The binder, an antibody Fv, covered a largely helical surface near the N-terminus of the FAD assembly factor SdhE from Thiohalophilus, together with the N-terminal tail and an arginine-bearing loop. All structures and binding outcomes described here were computed, not measured.

Target sequence: MTMLTDSTPEQSRIYWQCRRGMLELDLMLQPFVENHFTRLTQQQRDALATLLTYPDQQLLDYLLGYGVPHDKDVADVAEQIRNAAGT

Starting design: VH: EVQLVESGGGLVQPGGSLRLSCAASGFTFSRSEMNWVRQAPGKGLEWVSYISSFGGSTYYADSVKGRFTISRDNAKNSLYLQMNSLRAEDTAVYYCARTYYTYSGGRYRYYDKYWGQGTLVTVSS VL: DIVMTQSPLSLPVTPGEPASISCRSSQSLLLNEDQNALDWYLQKPGQSPQLLIYLASNRASGVPDRFSGSGSGTDFTLKISRVEAEDVGVYYCMQMFLKYTFGQGTRLEIK

Predicted starting complex, target first:
Amino acid sequence: MTMLTDSTPEQSRIYWQCRRGMLELDLMLQPFVENHFTRLTQQQRDALATLLTYPDQQLLDYLLGYGVPHDKDVADVAEQIRNAAGT
Amino acid sequence: EVQLVESGGGLVQPGGSLRLSCAASGFTFSRSEMNWVRQAPGKGLEWVSYISSFGGSTYYADSVKGRFTISRDNAKNSLYLQMNSLRAEDTAVYYCARTYYTYSGGRYRYYDKYWGQGTLVTVSS
Amino acid sequence: DIVMTQSPLSLPVTPGEPASISCRSSQSLLLNEDQNALDWYLQKPGQSPQLLIYLASNRASGVPDRFSGSGSGTDFTLKISRVEAEDVGVYYCMQMFLKYTFGQGTRLEIK
Repeated sequence: MTMLTDSTPEQSRIYWQCRRGMLELDLMLQPFVENHFTRLTQQQRDALATLLTYPDQQLLDYLLGYGVPHDKDVADVAEQIRNAAGT
Repeated sequence: EVQLVESGGGLVQPGGSLRLSCAASGFTFSRSEMNWVRQAPGKGLEWVSYISSFGGSTYYADSVKGRFTISRDNAKNSLYLQMNSLRAEDTAVYYCARTYYTYSGGRYRYYDKYWGQGTLVTVSS
Repeated sequence: DIVMTQSPLSLPVTPGEPASISCRSSQSLLLNEDQNALDWYLQKPGQSPQLLIYLASNRASGVPDRFSGSGSGTDFTLKISRVEAEDVGVYYCMQMFLKYTFGQGTRLEIK
């Protein structure tokens, strides 16, 4: 809940991108970055940044598994977010 | 028409408590991030606290951490600030403020902020 | 914490003349290639603060085009091309990158 008071600039920028004002996205994205970001590799962090550039509905579809991003690394991070939310 | 109306301010002794409320209308409250900002008489603006649109993420200024608690009730379109262990330096006008923006294609768009009229809290013996 | 430093703190201006207010942050506020987590506010006498400029350079709705914001990273400037009587008040910059902090304020007065 208070992780972002000590976050790195990279994590802060990603968290800014997770604040969508859409309940479904915020419930999946904000906890993921709060709880898992520091354990991601740089390749996974870059893929997360790419995933977050999608418009809200497309992003939600990917997070729910209704479509698969073309980039394999992006698709893998979308699955990681889904699994963290589903458990 | 966006409206934010703060209430609950008043005179309180040091060590006392107050609960501030902010009633919101004219926008989708549940999609908005909310903040409390204060201003001591004749002084500048100081951020106090933040709460996310769903209420699961909160942050506090170091000066109030452990004493103040921000919360929201999206069903009532209301924002709250519970202030405990009040000190003379907490004397200020307290504003609630709304933030809204979107992000896509690597860019932030449509960025609005609105402030309420403020409610005065006076902490004095 | 990110410290925001404004200058000048007092700014007397003759009506019709330009004004410039500087804001410096102790850390970069850059969110992406060209957007910065910095706002400018005006608090007119007896009023609550109102947004003038968001993300360093974008005028808020209803703000006259004589107001402009510029800068990136750590150094930011608010300019008023021709000061008018209604521009009197205290100007604040605020960073939103990590928590939120305000500059000390710049009091603009008509001399």

Binder residues carry the prefix H: (heavy chain) or L: (light chain), and target residues have no prefix. Numbering is sequential along each chain and follows no antibody scheme.

In the starting design, side chains from both chains surrounded Trp16, H:Glu33 formed a salt bridge with Arg19, and CDR-H2 lay along the helix from Leu23 to Glu34. Each mutant was built on and compared with the current lead, initially this design.

## Mutant 1: H:Phe54

Introducing H:Phe54 to Leu into the binder greatly lowered its predicted affinity. The phenylalanine, in CDR-H2, had rested against Leu23, Asp26 and Leu27. The mutant could not be placed reliably on the target, so its contacts were unknown. Leucine is also hydrophobic, but may have been too small to cover this helical surface.

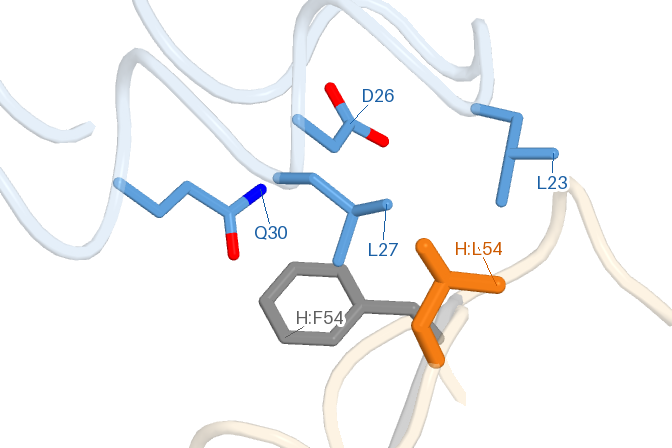
H:Phe54 to Leu near Leu23, Asp26, Leu27 and Gln30, with the old side chain gray, the new one orange and target residues blue. Each close-up shows one of several predicted models, with close polar atoms joined by dashes; some don't hold up in repeat predictions, and the text doesn't count them.

## Mutant 2: H:Phe54

The predicted affinity of the H:Phe54 to Trp mutant stayed about level with that of the current lead. Tryptophan kept the contacts with Leu23, Asp26 and Leu27, reached Pro31 and hydrogen-bonded to Gln30. However, H:Tyr101 lost its hydrogen bond to the Trp16 backbone, possibly offsetting these gains. The larger ring was tolerated but not carried forward.

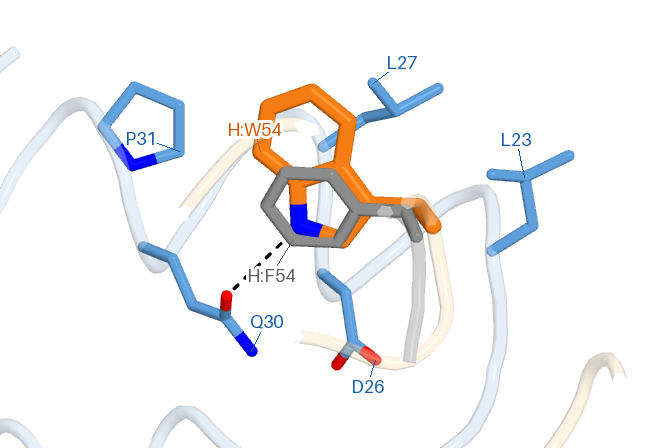
H:Phe54 to Trp beside Leu23, Asp26, Leu27, Gln30 and Pro31.

## Mutant 3: H:Tyr101, L:Phe97, L:Tyr100

As a result of H:Tyr101 to Phe, L:Phe97 to Arg and L:Tyr100 to Phe, much predicted affinity was lost. H:Tyr101 in CDR-H3 had packed against and hydrogen-bonded to Trp16 and Arg19. In CDR-L3, L:Phe97 had covered Pro9, Ser12 and Arg13, while L:Tyr100 only grazed Arg19. No dependable binding geometry emerged. Removing a hydrogen-bonding hydroxyl or placing a positive charge near Arg13 could each have contributed.

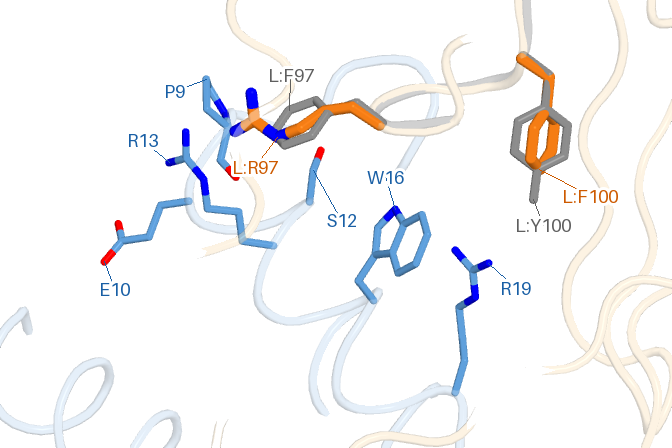
L:Phe97 to Arg and L:Tyr100 to Phe, laid onto the earlier design's pose, near Pro9, Ser12, Arg13 and Arg19.

## Mutant 4: H:Tyr50, L:Phe97, L:Lys99

In models of the complex, the mutant carrying H:Tyr50 to Gln, L:Phe97 to Gln and L:Lys99 to His bound far less favorably than the current lead. H:Tyr50 in CDR-H2 had made only marginal contact with Arg19, and L:Lys99 had lain against Thr5. The new contacts were uncertain. Exchanging aromatic rings for flexible polar side chains may have cost packing, although no substitution was isolated.

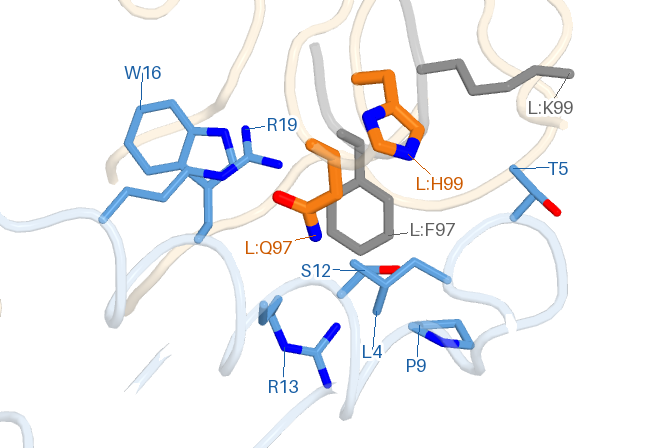
L:Phe97 to Gln and L:Lys99 to His, with Thr5, Pro9, Ser12 and Arg13.

## Mutant 5: L:Met96

L:Met96 to Arg was expected to weaken binding severely. This CDR-L3 methionine had packed against Trp16 and hydrogen-bonded to it through its own backbone. The mutant had no well-defined position on the target. A charged group probably suited the nonpolar surroundings of Trp16 poorly, particularly with Arg19 nearby.

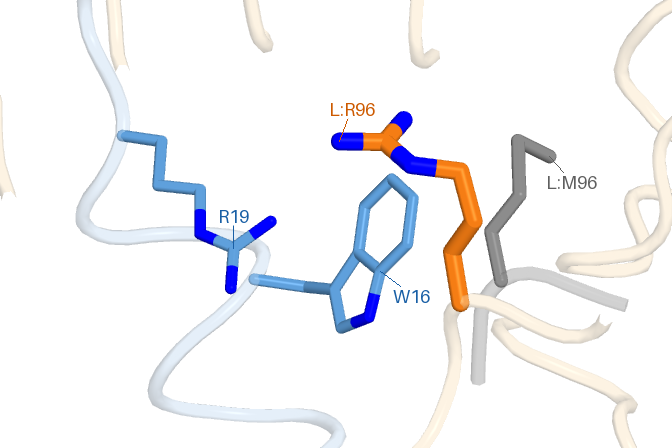
L:Met96 to Arg next to Trp16 and Arg19.

## Mutant 6: H:Tyr103

With H:Tyr103 to Ile, the modelled complex seemed much more loosely bound. The CDR-H3 tyrosine had lain against Gln17 and Leu52, hydrogen-bonding to Gln17 through its side chain and to Arg20 through its backbone. The isoleucine's contacts could not be established, but its shorter, branched side chain lacks both ring and hydroxyl, which may explain the loss.

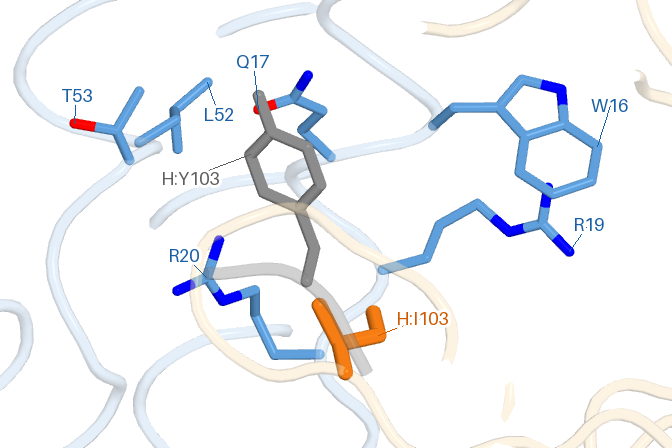
H:Tyr103 to Ile among Gln17, Arg20, Leu52 and Thr53.

## Mutant 7: H:Tyr103

Introducing H:Tyr103 to Arg lowered the binder's predicted affinity. The decline was smaller than with isoleucine, though the geometry was again unresolved. Arginine's length and hydrogen bonding might have partly replaced those of tyrosine, at the cost of a positive charge near Arg20.

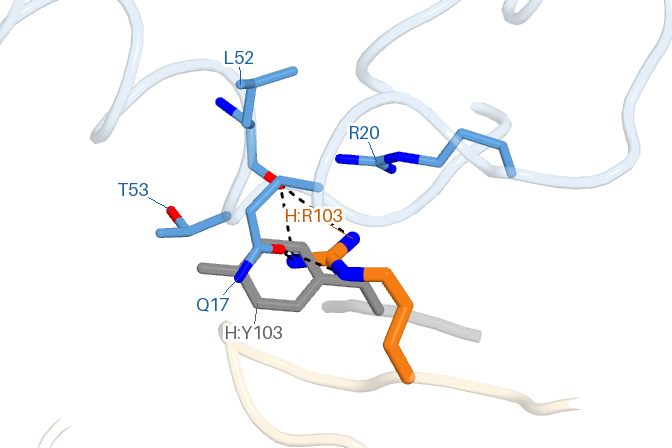
H:Tyr103 to Arg with Gln17, Arg20, Leu52 and Thr53.

## Mutant 8: L:Ala37, L:Phe97

The computed affinity of the mutant with L:Ala37 to Gly and L:Phe97 to Tyr sank far below that of the current lead. L:Ala37 in CDR-L1 had touched Trp16, and glycine removes its methyl group while loosening the backbone. Tyrosine added a hydroxyl to the ring that had covered Pro9, Ser12 and Arg13. Either change could have disturbed the fit, and no trustworthy structure was available to distinguish them.

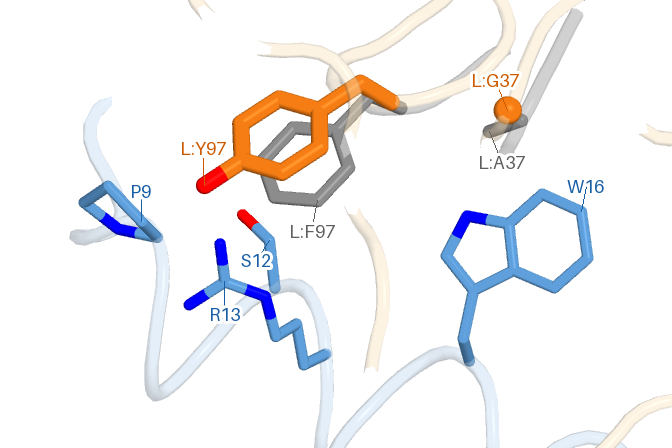
L:Ala37 to Gly and L:Phe97 to Tyr, laid onto the earlier design's pose, with Pro9, Ser12, Arg13 and Trp16.

## Mutant 9: H:Ser53, L:Ala37

As a result of H:Ser53 to Arg and L:Ala37 to Ser, predicted affinity fell. H:Ser53 in CDR-H2 had hydrogen-bonded to Asp26. Arginine could in principle pair with that carboxylate, but the model was too uncertain to show it. Its bulk, its charge near Arg19 and Arg20, or the new serine hydroxyl beside Trp16 may have been unfavorable.

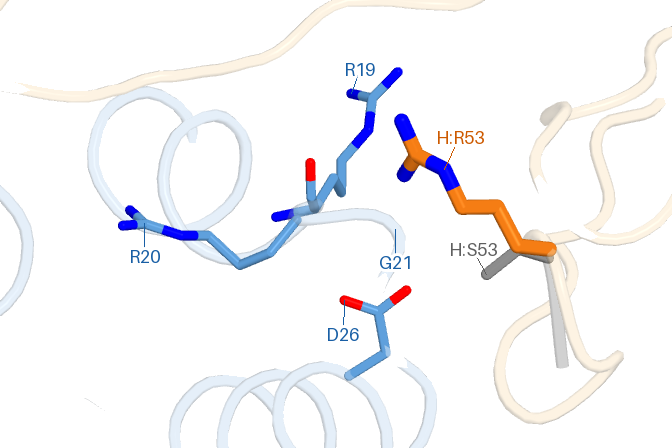
H:Ser53 to Arg near Arg19, Arg20, Gly21 and Asp26.

## Mutant 10: H:Phe54, H:Tyr110, L:Leu98

In models of the complex, the mutant combining H:Phe54 to Tyr, H:Tyr110 to Ile and L:Leu98 to Trp bound more favorably than the current lead. H:Tyr54 stayed against Asp26 and Leu27 and exchanged Leu23 for Gln30. L:Trp98 in CDR-L3 kept Leu4 and Thr5 and reached Ser7, while L:Lys99 lost contact with Thr5. Neither residue at heavy-chain position 110, in CDR-H3, engaged the target steadily. Broader aromatic coverage may have helped, but the effects were not separable. All three substitutions were carried forward.

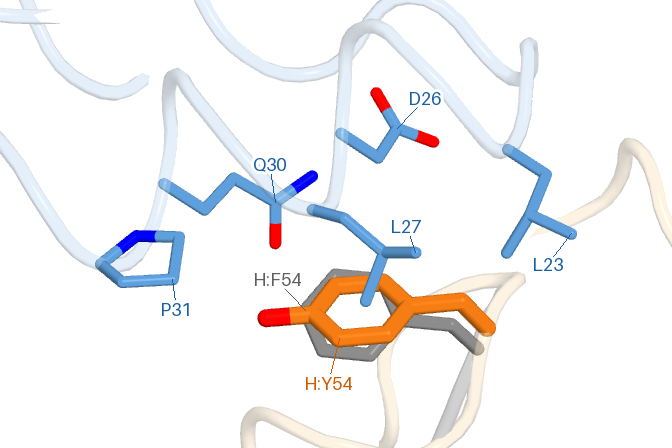
H:Phe54 to Tyr beside Leu23, Asp26, Leu27 and Gln30.

## Mutant 11: H:Tyr108, L:Met96

Together, H:Tyr108 to Trp and L:Met96 to Phe were expected to weaken binding sharply. Both original side chains, from CDR-H3 and CDR-L3, had lined the pocket around Trp16. Bulkier replacements may have crowded it, although the mutant could not be positioned well enough to confirm this.

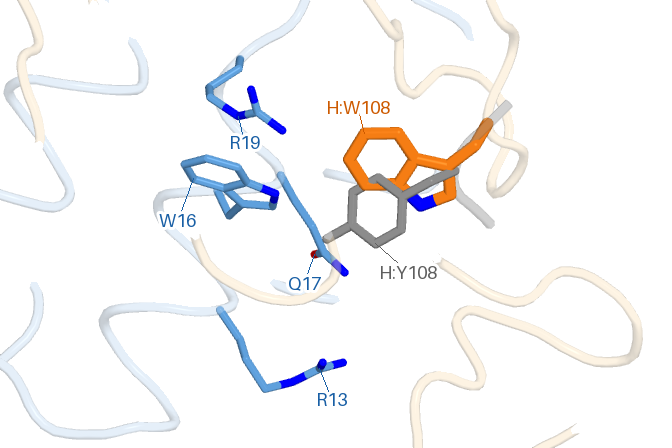
H:Tyr108 to Trp with Arg13, Trp16, Gln17 and Arg19.

## Mutant 12: H:Tyr50

With H:Tyr50 to Trp, the modelled complex seemed more tightly bound. Tyrosine had only brushed Tyr15 and Arg19, whereas tryptophan packed against Tyr15. The L:Phe97 backbone also gained a hydrogen bond to Trp16. The larger ring probably filled space left open beside Tyr15, and this mutant became the current lead.

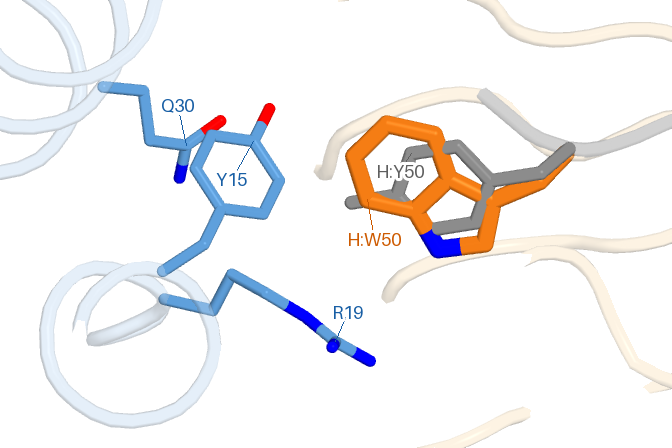
H:Tyr50 to Trp near Tyr15, Arg19 and Gln30.

## Mutant 13: H:Gly55, L:Leu31

Introducing H:Gly55 to Leu and L:Leu31 to Ile greatly lowered predicted affinity. The CDR-H2 glycine had made no lasting contact, whereas leucine reached Leu27 and Pro31. L:Ile31 in CDR-L1 remained against Trp16 and added a backbone hydrogen bond to Gln17. The heavy chain gained contacts with Met1, Met3 and Arg20, but packing was lost between H:Arg31 and Gly21, H:Glu33 and Arg19, and H:Tyr54 and Leu27. The new contacts apparently did not compensate for this rearrangement.

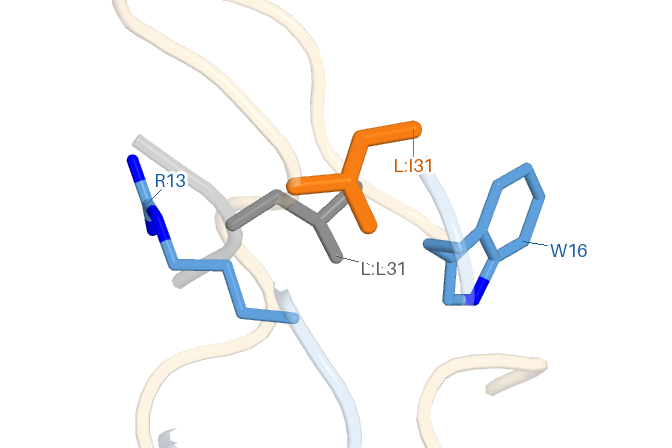
L:Leu31 to Ile beside Arg13 and Trp16.

## Mutant 14: L:Leu31

The predicted affinity of the single L:Leu31 to Ile mutant sank below that of the current lead. Isoleucine still touched Trp16, and CDR-H3 gained interactions with Trp16, Arg19 and Arg20. However, H:Arg31 and H:Glu33 again lost their packing, and H:Ser53 lost its hydrogen bond to Asp26. Branching closer to the backbone may have altered how Trp16 was seated, with effects across the interface.

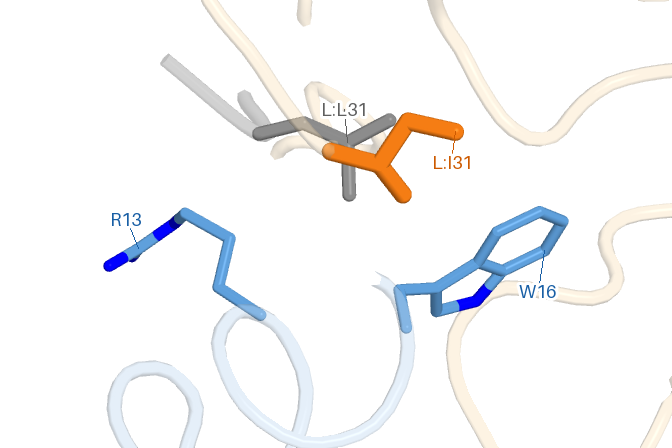
The single substitution L:Leu31 to Ile, with Arg13 and Trp16.

## Mutant 15: L:Leu31, L:Trp98

As a result of L:Leu31 to Ile and the reversion L:Trp98 to Leu, computed affinity declined. Tryptophan had rested on Leu4 and Ser7, while leucine only skimmed Ser7 and Ser12. L:Ile31 stayed on Trp16, but the same H:Arg31 and H:Glu33 contacts disappeared, as did that of H:Tyr59 with Tyr15. The outcome resembled that of L:Leu31 to Ile alone, leaving the reversion's own effect unclear.

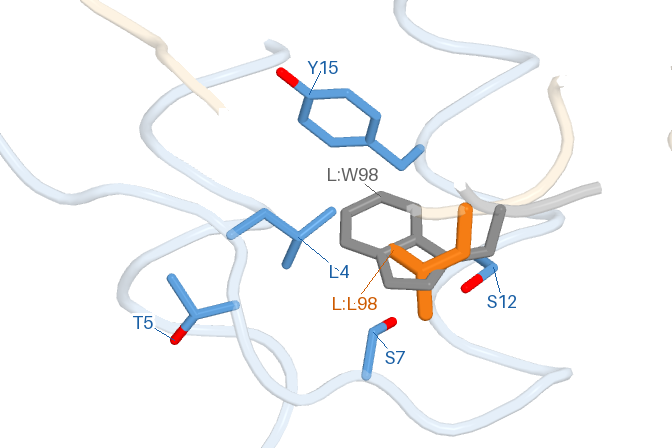
L:Trp98 to Leu among Leu4, Thr5, Ser7, Ser12 and Tyr15.

## Mutant 16: H:Gly55, L:Lys99

In models of the complex, the mutant with H:Gly55 to Leu and L:Lys99 to Pro bound more favorably than the current lead. H:Leu55 added packing against Pro31 and Glu34, while proline gave up the lysine's hydrogen bond to the Thr5 backbone and made no stable contact. The binder shifted, bringing H:Trp50 onto Leu4, H:Ser57 onto Thr2 and H:Ser52 into a hydrogen bond with Glu34. H:Arg31, H:Ser53 and H:Tyr59 lost contact with Gly21, Asp26 and Tyr15, respectively.

Proline may have stiffened CDR-L3 while leucine extended coverage of the helix. H:Leu55 had also been present in the large loss of mutant 13, so its effect probably depended on context. Both substitutions were retained.

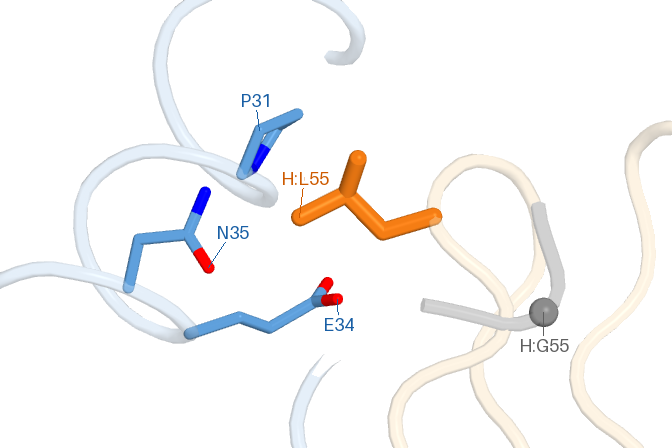
H:Gly55 to Leu near Pro31, Glu34 and Asn35, with the old binder laid onto the new pose.

## Mutant 17: H:Tyr54, H:Ser57, H:Tyr59

H:Tyr54 to Asp, H:Ser57 to Gly and H:Tyr59 to His, all in CDR-H2, were together expected to weaken binding. Aspartate lost the tyrosine's contacts with Leu23, Asp26, Leu27 and Gln30, and may have been repelled by Asp26. Glycine gave up hydrogen bonds to Glu34 and the Thr2 backbone, and histidine traded packing against Leu4 and Ser7 for a hydrogen bond to Ser7. Neighboring residues also lost contacts, suggesting a looser hold on both helix and tail.

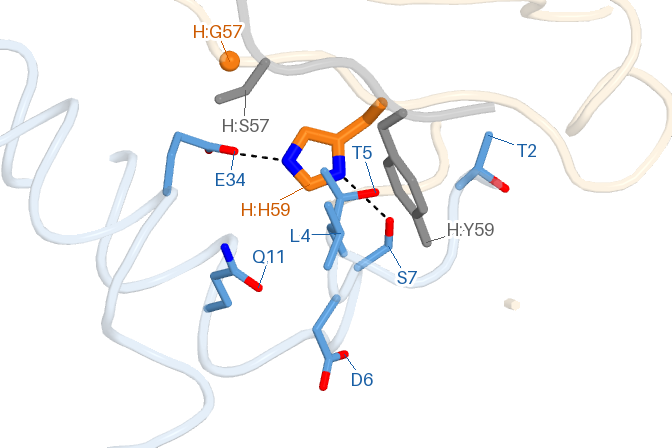
H:Ser57 to Gly and H:Tyr59 to His, with Thr2, Leu4, Ser7 and Glu34.

## The resulting design

Mutant 16 was the best design overall and was predicted to bind far more favorably than the start, with a confidently modelled interface. It carried H:Tyr50 to Trp, H:Phe54 to Tyr, H:Gly55 to Leu, H:Tyr110 to Ile, L:Leu98 to Trp and L:Lys99 to Pro.

Final design: VH: EVQLVESGGGLVQPGGSLRLSCAASGFTFSRSEMNWVRQAPGKGLEWVSWISSYLGSTYYADSVKGRFTISRDNAKNSLYLQMNSLRAEDTAVYYCARTYYTYSGGRYRIYDKYWGQGTLVTVSS VL: DIVMTQSPLSLPVTPGEPASISCRSSQSLLLNEDQNALDWYLQKPGQSPQLLIYLASNRASGVPDRFSGSGSGTDFTLKISRVEAEDVGVYYCMQMFWPYTFGQGTRLEIK

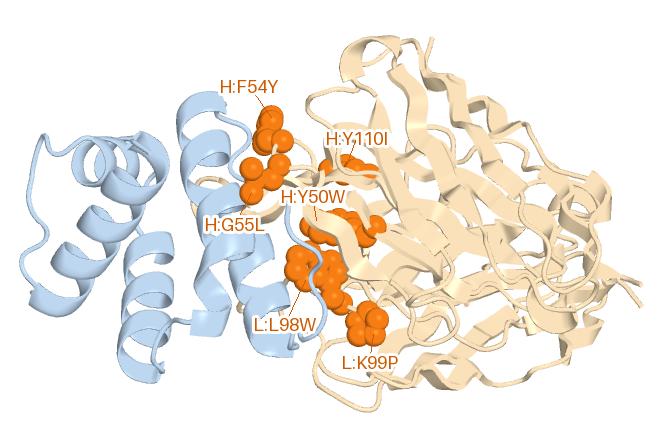
The final complex, with the target pale blue, the binder pale orange and side chains that differ from the start as orange spheres.

The predictions favored preserving a close, nonpolar enclosure of Trp16, formed by H:Tyr101, H:Tyr108, L:Leu31, L:Ala37, L:Leu55, L:Met96 and L:Phe97. Every mutant that altered this lining fared worse, although only the changes at L:Leu31 and L:Met96 were tested singly. Nearby, H:Glu33 kept its salt bridge with Arg19, and H:Tyr103 was preferred over isoleucine or arginine against Gln17 and Arg20.

Predicted gains came from outside this pocket. The clearest was the large ring of H:Trp50 against Tyr15. The helix from Leu23 to Gln30 favored an aromatic residue at heavy-chain position 54, accepting phenylalanine, tyrosine or tryptophan. L:Trp98 by the N-terminal tail and H:Leu55 on Pro31 were favored as parts of combinations, and the small polar H:Ser52 and H:Ser57 supplied hydrogen bonds to Glu34. The predictions argued against reshaping the Trp16 pocket, replacing interface aromatics with smaller side chains, and adding arginine near Arg13, Arg19 or Arg20.